Side-chain replacements in a minibinder against the flagellar chaperone FliS

The site on FliS, a flagellar secretion chaperone from Paenibacillaceae, is a largely helical surface where aliphatic and aromatic side chains lie among charged ones. A binder must shield the nonpolar parts from water while compensating any polar groups it buries. Here a 63-residue minibinder is varied by a script, and each mutant is compared with the best design so far. All structures and binding changes are computed predictions, and none is confirmed by measurement.

Target sequence: MASQNISAYQSYQKNKYETASPHRLILMLYNGAVQYAMRAQRAIQSGDVKETNQYIQKTQAILYELISSLNEKEGGELARNLKNLYLYIIDRLIQANIKKNPDYIEEIIGHLNELKSAWEQIGKEVSLG

Starting binder sequence: VSRRLTPAERRARRRAIRARIVELIDEMAEDPELGEMLDEEADEEPDGPAADALTDLIFGLDD

The two are predicted to dock like this:
Amino acid sequence: MASQNISAYQSYQKNKYETASPHRLILMLYNGAVQYAMRAQRAIQSGDVKETNQYIQKTQAILYELISSLNEKEGGELARNLKNLYLYIIDRLIQANIKKNPDYIEEIIGHLNELKSAWEQIGKEVSLG
Amino acid sequence: VSRRLTPAERRARRRAIRARIVELIDEMAEDPELGEMLDEEADEEPDGPAADALTDLIFGLDD
Repeated sequence: MASQNISAYQSYQKNKYETASPHRLILMLYNGAVQYAMRAQRAIQSGDVKETNQYIQKTQAILYELISSLNEKEGGELARNLKNLYLYIIDRLIQANIKKNPDYIEEIIGHLNELKSAWEQIGKEVSLG
Repeated sequence: VSRRLTPAERRARRRAIRARIVELIDEMAEDPELGEMLDEEADEEPDGPAADALTDLIFGLDD
């Protein structure tokens, strides 16, 4: 029962995410990246090297998945520009981790929020007509 | 790339990409605070066909 309950709950969550629209899935990735970056920033400020490494790596994993998902052939210049921006953010995360400087993370959060906001704006414009 | 993908191979690649994204989101949801945020995000109203079409073009998530 307990094992099946955990599996049933995990299946429920996975099914919900599997049925999410493509636009929503990307927003979820941006939201997660922002949250992991904020946790990395707090870890830097508290001097917790292990948590800093962990959350920077988790943020980078999301960005690598975004890069891997890009359709540069059909997505054209926009897809290439997004790839370059994601790679830039990944590099800034490396520098933030080396320097242990929360200001680098603040810059990164700014870029991620800008991406999220741009993606949300597309959804709002379609919804409002 | 040494050869072009067939339509079937492209569709399979797109399904694999979507599956990896969902798996990553599921891993994030193991954190209770993120899980609540992600569940709320997933429950929001659909964004509409134009937003999905643009996202599918850029990320190749819909097949």

Following L34E, M37L, A42V and D43S, the binder is predicted to bind much more weakly. No reliable pose emerges, so only the original contacts can be described. In the binder's second helix, L34 rests against target Q35, Y36 and R39, and M37 against target N31 and Q35. Binder A42 lies on target K16 and Y17, and D43 pairs with that lysine. Placing a charge at 34 while removing a salt bridge could be costly, but the effects cannot be separated.

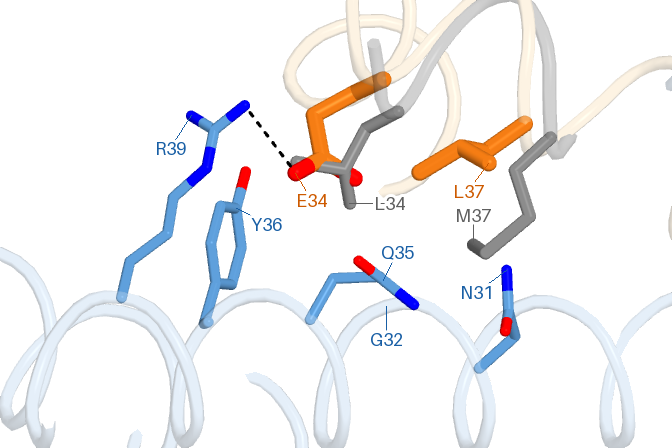
L34E and M37L near target Q35, Y36 and R39, with old side chains in gray, new ones in orange and target residues in blue. Here and below, any dashes link polar atoms that lie close in one sampled model; the discussion ignores those that don't recur across predictions.

Under the R20L and L38R variant, the predicted interaction is strongly disfavoured. The complex again cannot be modelled with confidence. Leucine at 20, in the first helix, cannot reproduce arginine's salt bridge to target E65 or its hydrogen bond to target S68. Arginine at 38 brings charge to where leucine covers target Y17 and M28. Either mismatch may contribute.

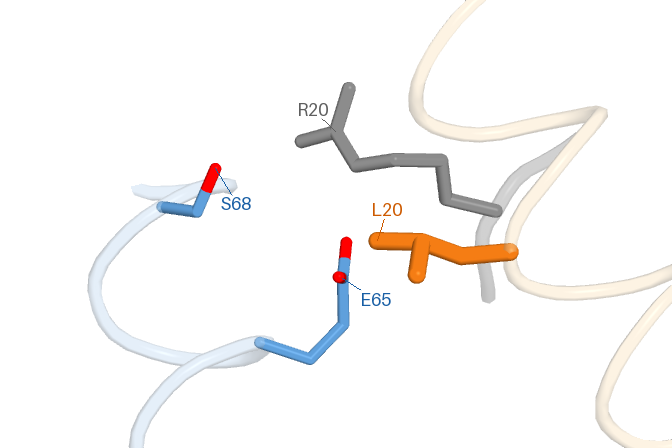
R20L laid onto the earlier pose, beside target E65 and S68.

Introducing I21V and E41D is expected to leave binding essentially intact. Valine at 21 reaches the same target residues as isoleucine: L25, L29 and E65. The shorter acid at 41 keeps a hydrogen bond to target N31 but gives up the packing on target R24 and M28 and the salt bridge to R24, which therefore appears dispensable. The starting design is retained.

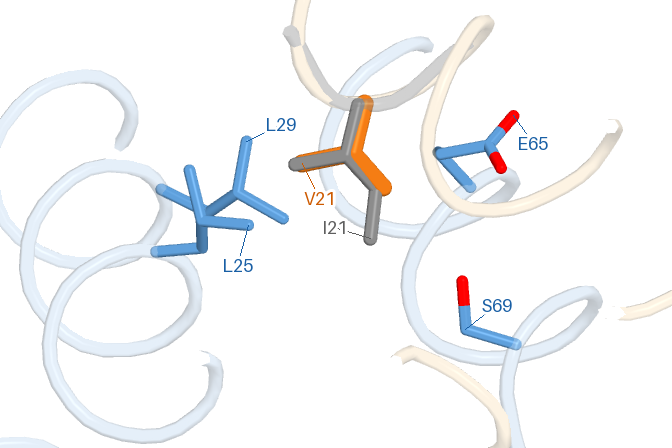
I21V with target L25, L29 and E65.

With L24E, M28I, A42Y and F59W, predicted binding is about as strong as before. Binder E24 still touches target L29, and I28 preserves methionine's contacts with target G32, Y36 and I62. Binder Y42 leaves target Y17 for A20 and M28, hydrogen bonding to target T19 and the K16 backbone. In the terminal loop, W59 keeps phenylalanine's contacts, adds target L82 and hydrogen bonds to target L66 and S69. These additions bring no net gain, and the mutant is set aside.

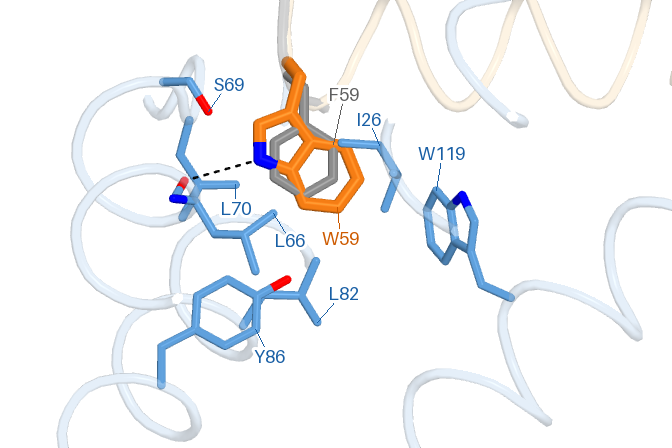
F59W among target I26, L66, S69, L82 and W119.

In the D56G and F59L mutant, the computed interaction is largely unaffected. Glycine at 56, in the third helix, loses contact with target P22. Leucine at 59 still meets target I26, L70 and W119 but no longer L66, S69 or Y86. The aromatic ring seems to contribute less than its broad footprint suggests.

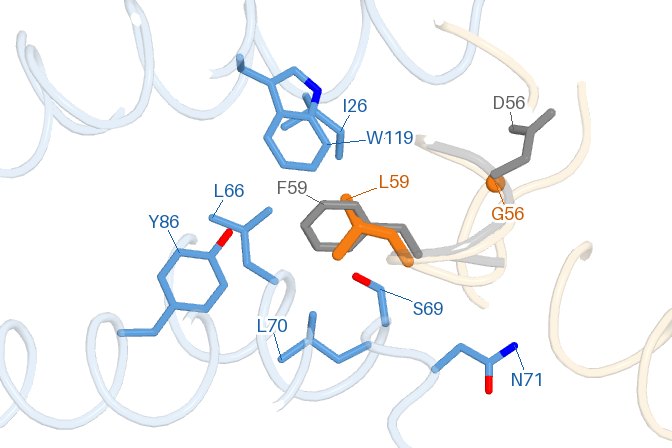
F59L and D56G with target I26, L70 and W119.

Introducing F59L with D62R likewise leaves predicted binding about the same. This time binder L59 touches only target S69, and neither residue at 62 makes a lasting contact. Binder D52 also loses its hold on target S21 and P22, while binder D26 gains a salt bridge to target K14. The starting design remains the reference.

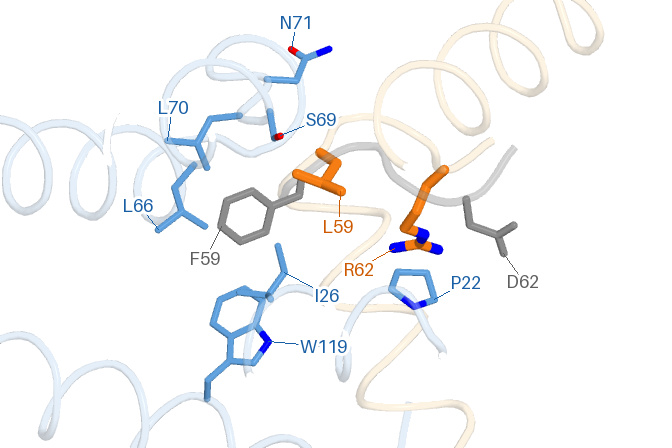
F59L and D62R with target P22, I26 and S69.

Following A29Q and D52T, the binder is predicted to bind more weakly. Glutamine at the end of the first helix keeps alanine's contact with target Y17 and adds a hydrogen bond, but binder L38 loses that tyrosine. Threonine at 52 forfeits aspartate's contacts with target S21, P22 and H23. The larger residue at 29 may disturb packing around the tyrosine, although its effect is not isolated.

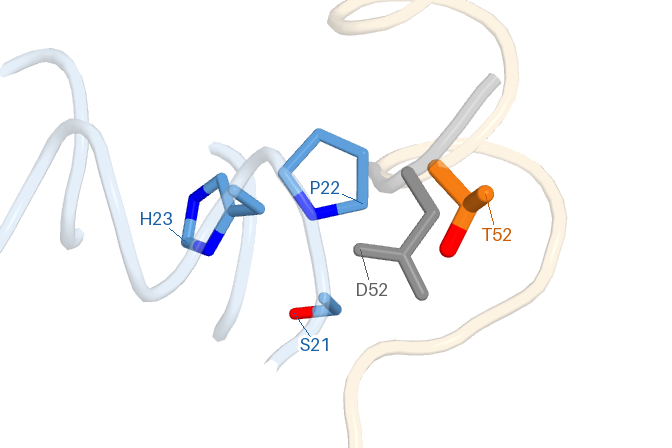
D52T beside target S21, P22 and H23.

Under the E44Y and D47S variant, the modelled interaction is essentially unchanged. Both acids, in the loop between the second and third helices, surrender salt bridges to target R24. Binder Y44 lies against the arginine instead, and S47 preserves the hydrogen bond to target H23. Charge pairing with R24 again appears optional, and the mutant is not kept.

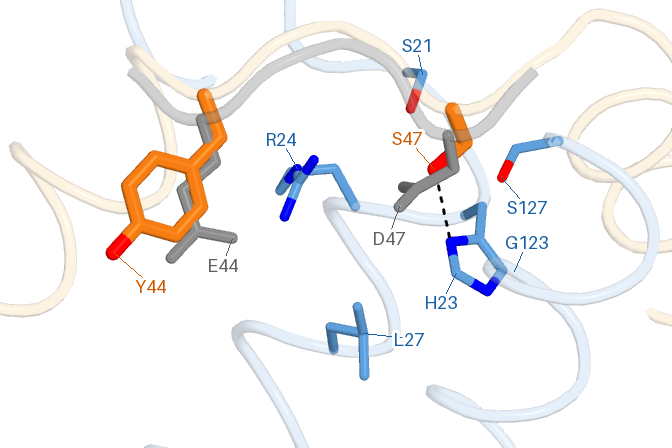
D47S and E44Y with target H23 and R24.

Introducing L34Q, L38A, E45Y and P49V is expected to lower binding sharply. No dependable pose is obtained. Originally, binder E45 has a backbone hydrogen bond to target R24, and P49 has no stable contact. The two leucines cover target Y36 and Y17, among other residues, so making one polar and truncating the other plausibly weakens the second helix's nonpolar face.

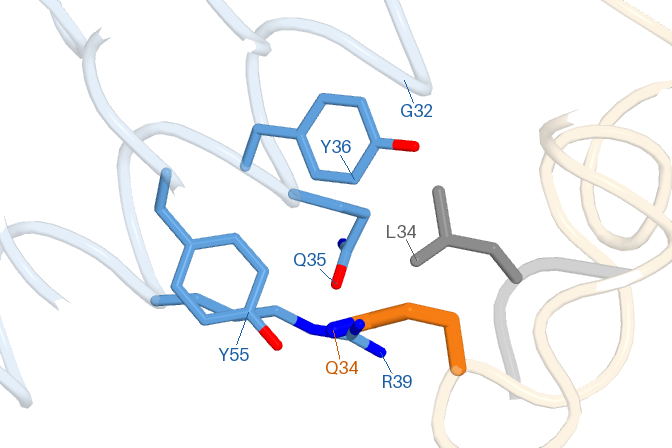
L34Q laid onto the earlier pose, beside target Q35, Y36 and R39.

Following D26E and E41I, predicted binding is stronger. Binder D26 only grazes target K14 and Y17, whereas the longer glutamate packs against K14, albeit near the like charge of target E18. Isoleucine at 41 abandons the salt bridge to target R24 and lies on target M28 and N31. Nonpolar cover for the methionine may explain the gain, though either replacement could be responsible. Both are carried forward in the new best design so far.

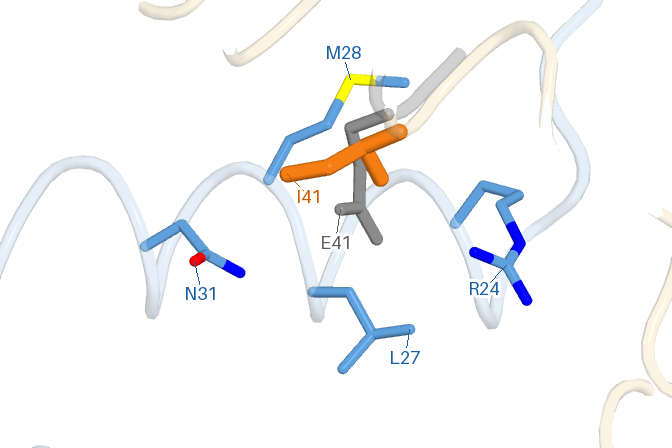
E41I with target R24, M28 and N31.

Under the E45I and I58Y variant, the predicted interaction is heavily disfavoured. Position 45 moves from a marginal contact with target R24 to packing on target H23. Binder I58, at the end of the third helix, touches target G75, L78 and W119 and shares a backbone hydrogen bond with target N71. Tyrosine loses that bond and occupies the site used by binder F59, hydrogen bonding to target Y30 and Y86. The rearrangement may cost more than these new bonds return.

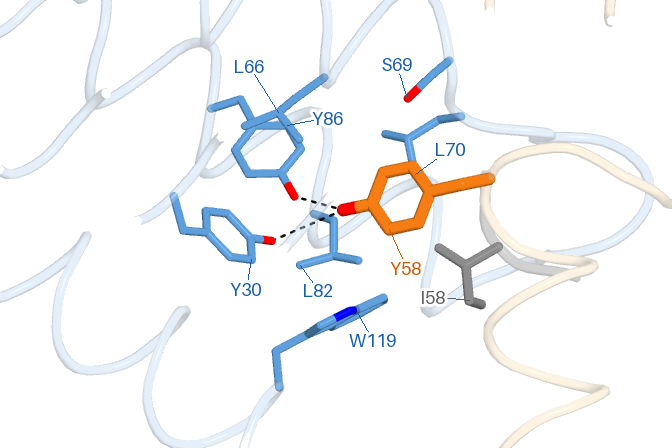
I58Y among target Y30, L66, Y86 and W119.

Introducing L34K and D39T is computed to lower binding greatly. Lysine at 34 retains target Q35 but loses Y36 and R39, the latter a like charge. Threonine at 39 does not replace aspartate's hydrogen bonds to target Q13 and Y17. The second helix thus appears to lose both nonpolar and polar support.

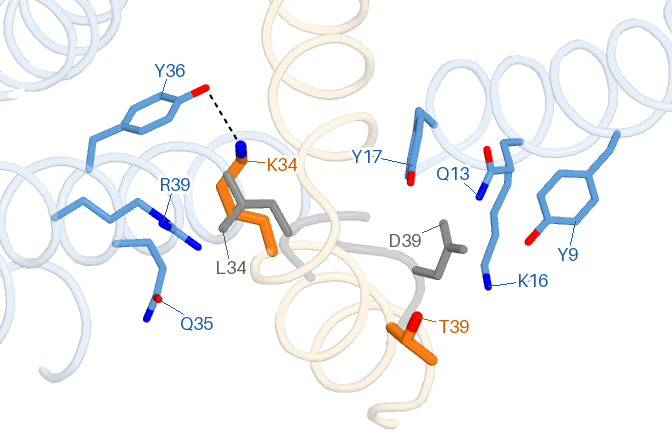
L34K and D39T with target Q13, Y17, Y36 and R39.

With R14M, L38N, A42P and E44D, the binder is predicted to bind far more weakly. Position 14 gives up only a slight contact with target N71, and D44 loses the salt bridge to target R24. Binder N38 stays on target M28 and hydrogen bonds to N31, but leaves Y17. Binder P42, poorly suited to a helix, trades target K16 and Y17 for a backbone bond to R24. Binder D39 also loses its hydrogen bonds, suggesting that the helix slips away from the tyrosine.

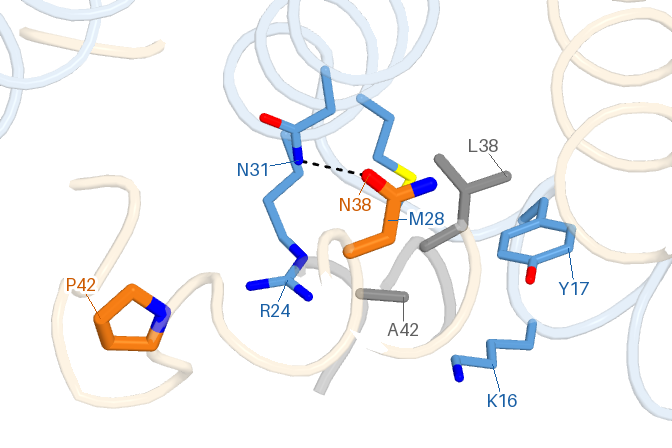
L38N and A42P with target K16, Y17, R24 and M28.

In the A29N, D47K, D52A and T55I mutant, the computed interaction is markedly disfavoured. Binder N29 hydrogen bonds to target Y17, while binder L38 and A42 lose contact with it, echoing the A29Q mutant. Lysine at 47 still touches target H23 but replaces an attraction to target R24 with a like charge. Binder A52 makes no steady contact, and I55 cannot form threonine's hydrogen bond to target W119. No single cause can be assigned.

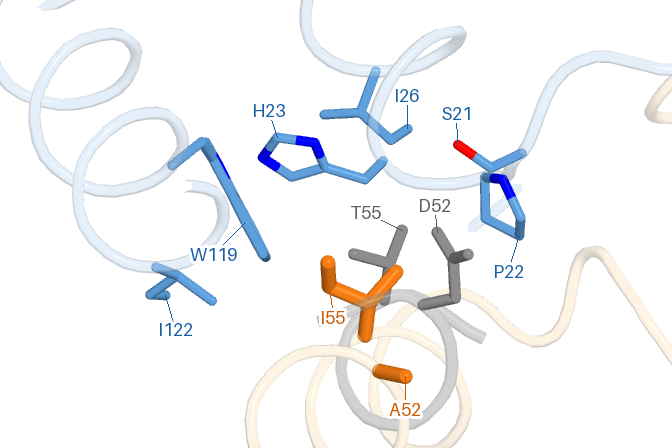
T55I and D52A with target S21, P22, H23 and W119.

Introducing I25A, D39Q, I41V and F59L is expected to lower binding substantially. Alanine at 25 keeps target Y17 but loses L25, M28 and L29, and binder Q39 only brushes the target where aspartate forms hydrogen bonds. Binder V41 still covers target M28 and N31, and L59 retains target I26, S69 and L70. Since F59L is tolerated in earlier mutants, positions 25 and 39 are the likelier causes.

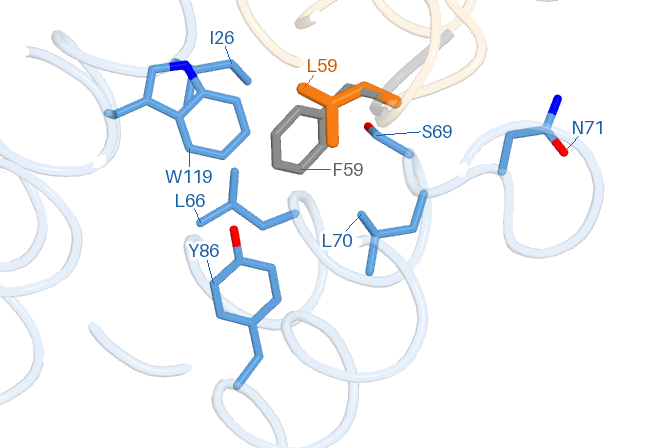
F59L with target I26, S69 and L70.

Following R18Q and L34E, predicted binding is weaker. Glutamine at 18 keeps the hydrogen bond to the backbone of target E18 but loses the bond to A20 and the packing on L25. Binder E34 touches only target Q35, failing to pair with R39, and binder E33 loses its own bridge to that arginine. Position 34 seems to need nonpolar bulk more than a complementary charge.

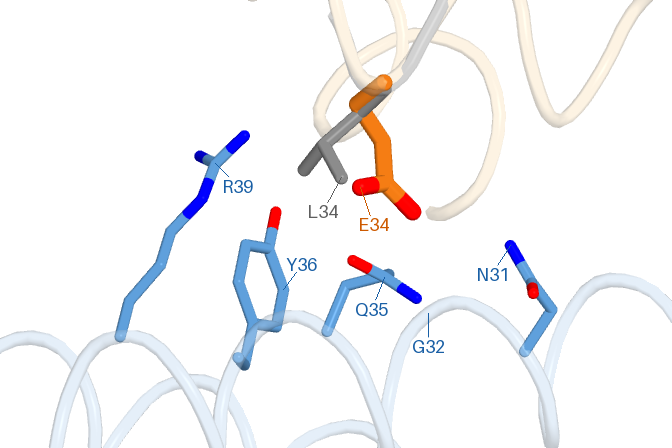
L34E with target Q35, Y36 and R39.

Under the A51H, D52T, T55V and F59S variant, the predicted interaction is about the same. Binder positions 51, 52 and 55 all lose their contacts, including those with target P22 and H23. Serine at 59 exchanges phenylalanine's nonpolar site for a hydrogen bond to target N71. The contacts do not explain this tolerance, which weakens the case for D52T causing the earlier decline. The D26E and E41I design remains the best so far.

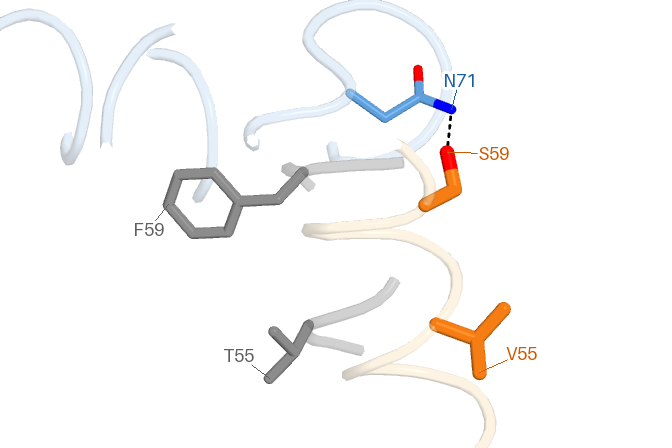
F59S and T55V near target N71, with the old binder laid onto the new pose.

Introducing I17L, I25V, E44R and L61I is predicted to raise binding. Position 17 shifts from target S69 to S68. Binder V25 keeps target Y17 and M28 but loses L25 and L29, and binder V22 picks up L25. Binder R44 replaces the salt bridge to target R24 with one to target E120, while bonding to R24 through its backbone. Binder I61 adds target I26 to its contact with P22. The new ion pair and terminal packing may both help, although neither is tested alone. This mutant is kept.

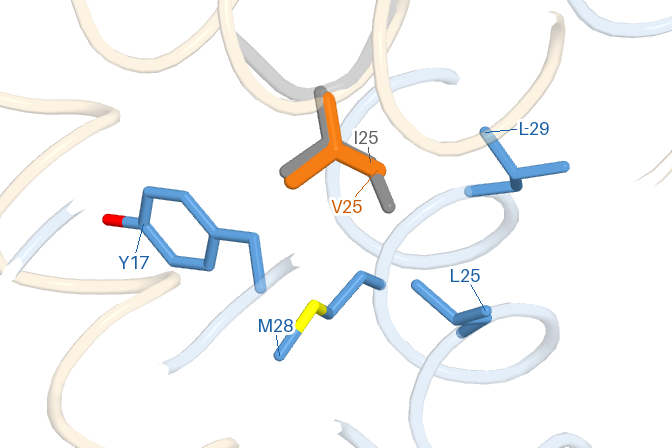
I25V with target Y17, L25, M28 and L29.

The best design overall carries I17L, I25V, D26E, E41I, E44R and L61I. Its interface is confidently modelled, and it is predicted to bind far better than the starting design.

Final binder sequence: VSRRLTPAERRARRRALRARIVELVEEMAEDPELGEMLDEIADREPDGPAADALTDLIFGIDD

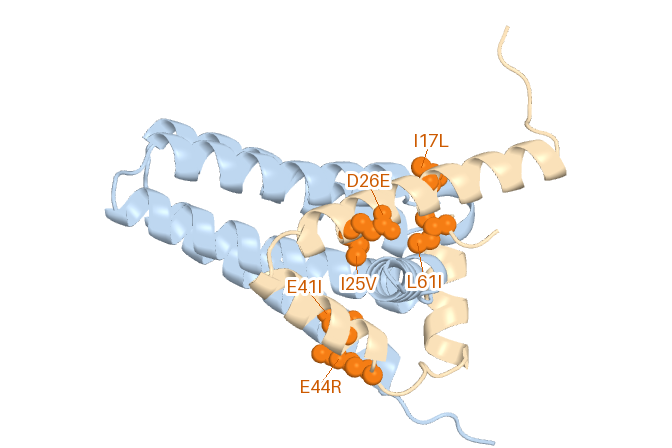
The final complex, with the target pale blue, the binder pale orange and the side chains that differ from the start as orange spheres.

The predictions favor nonpolar cover over target Y17, M28 and Y36, supplied by the binder's first two helices. Leucine is preferred at binder 34 and 38, since every mutant altering either fares worse, though always with other replacements. Also favored are valine or isoleucine at 25, alanine at 29, isoleucine at 41 and isoleucine at 58. The polar contacts to preserve are binder D39 with target Y17, binder R18 with the target backbone and binder R20 with target E65. Glutamate at 26, arginine at 44, leucine at 17 and isoleucine at 61 accompany predicted gains, without individual proof. Salt bridges to target R24 appear expendable, and position 59 accepts side chains from serine to tryptophan. The predictions argue against polar or charged residues at 34 and 38, alanine at 25 or 38, amides at 29, proline at 42 and tyrosine at 58, even where these create new hydrogen bonds.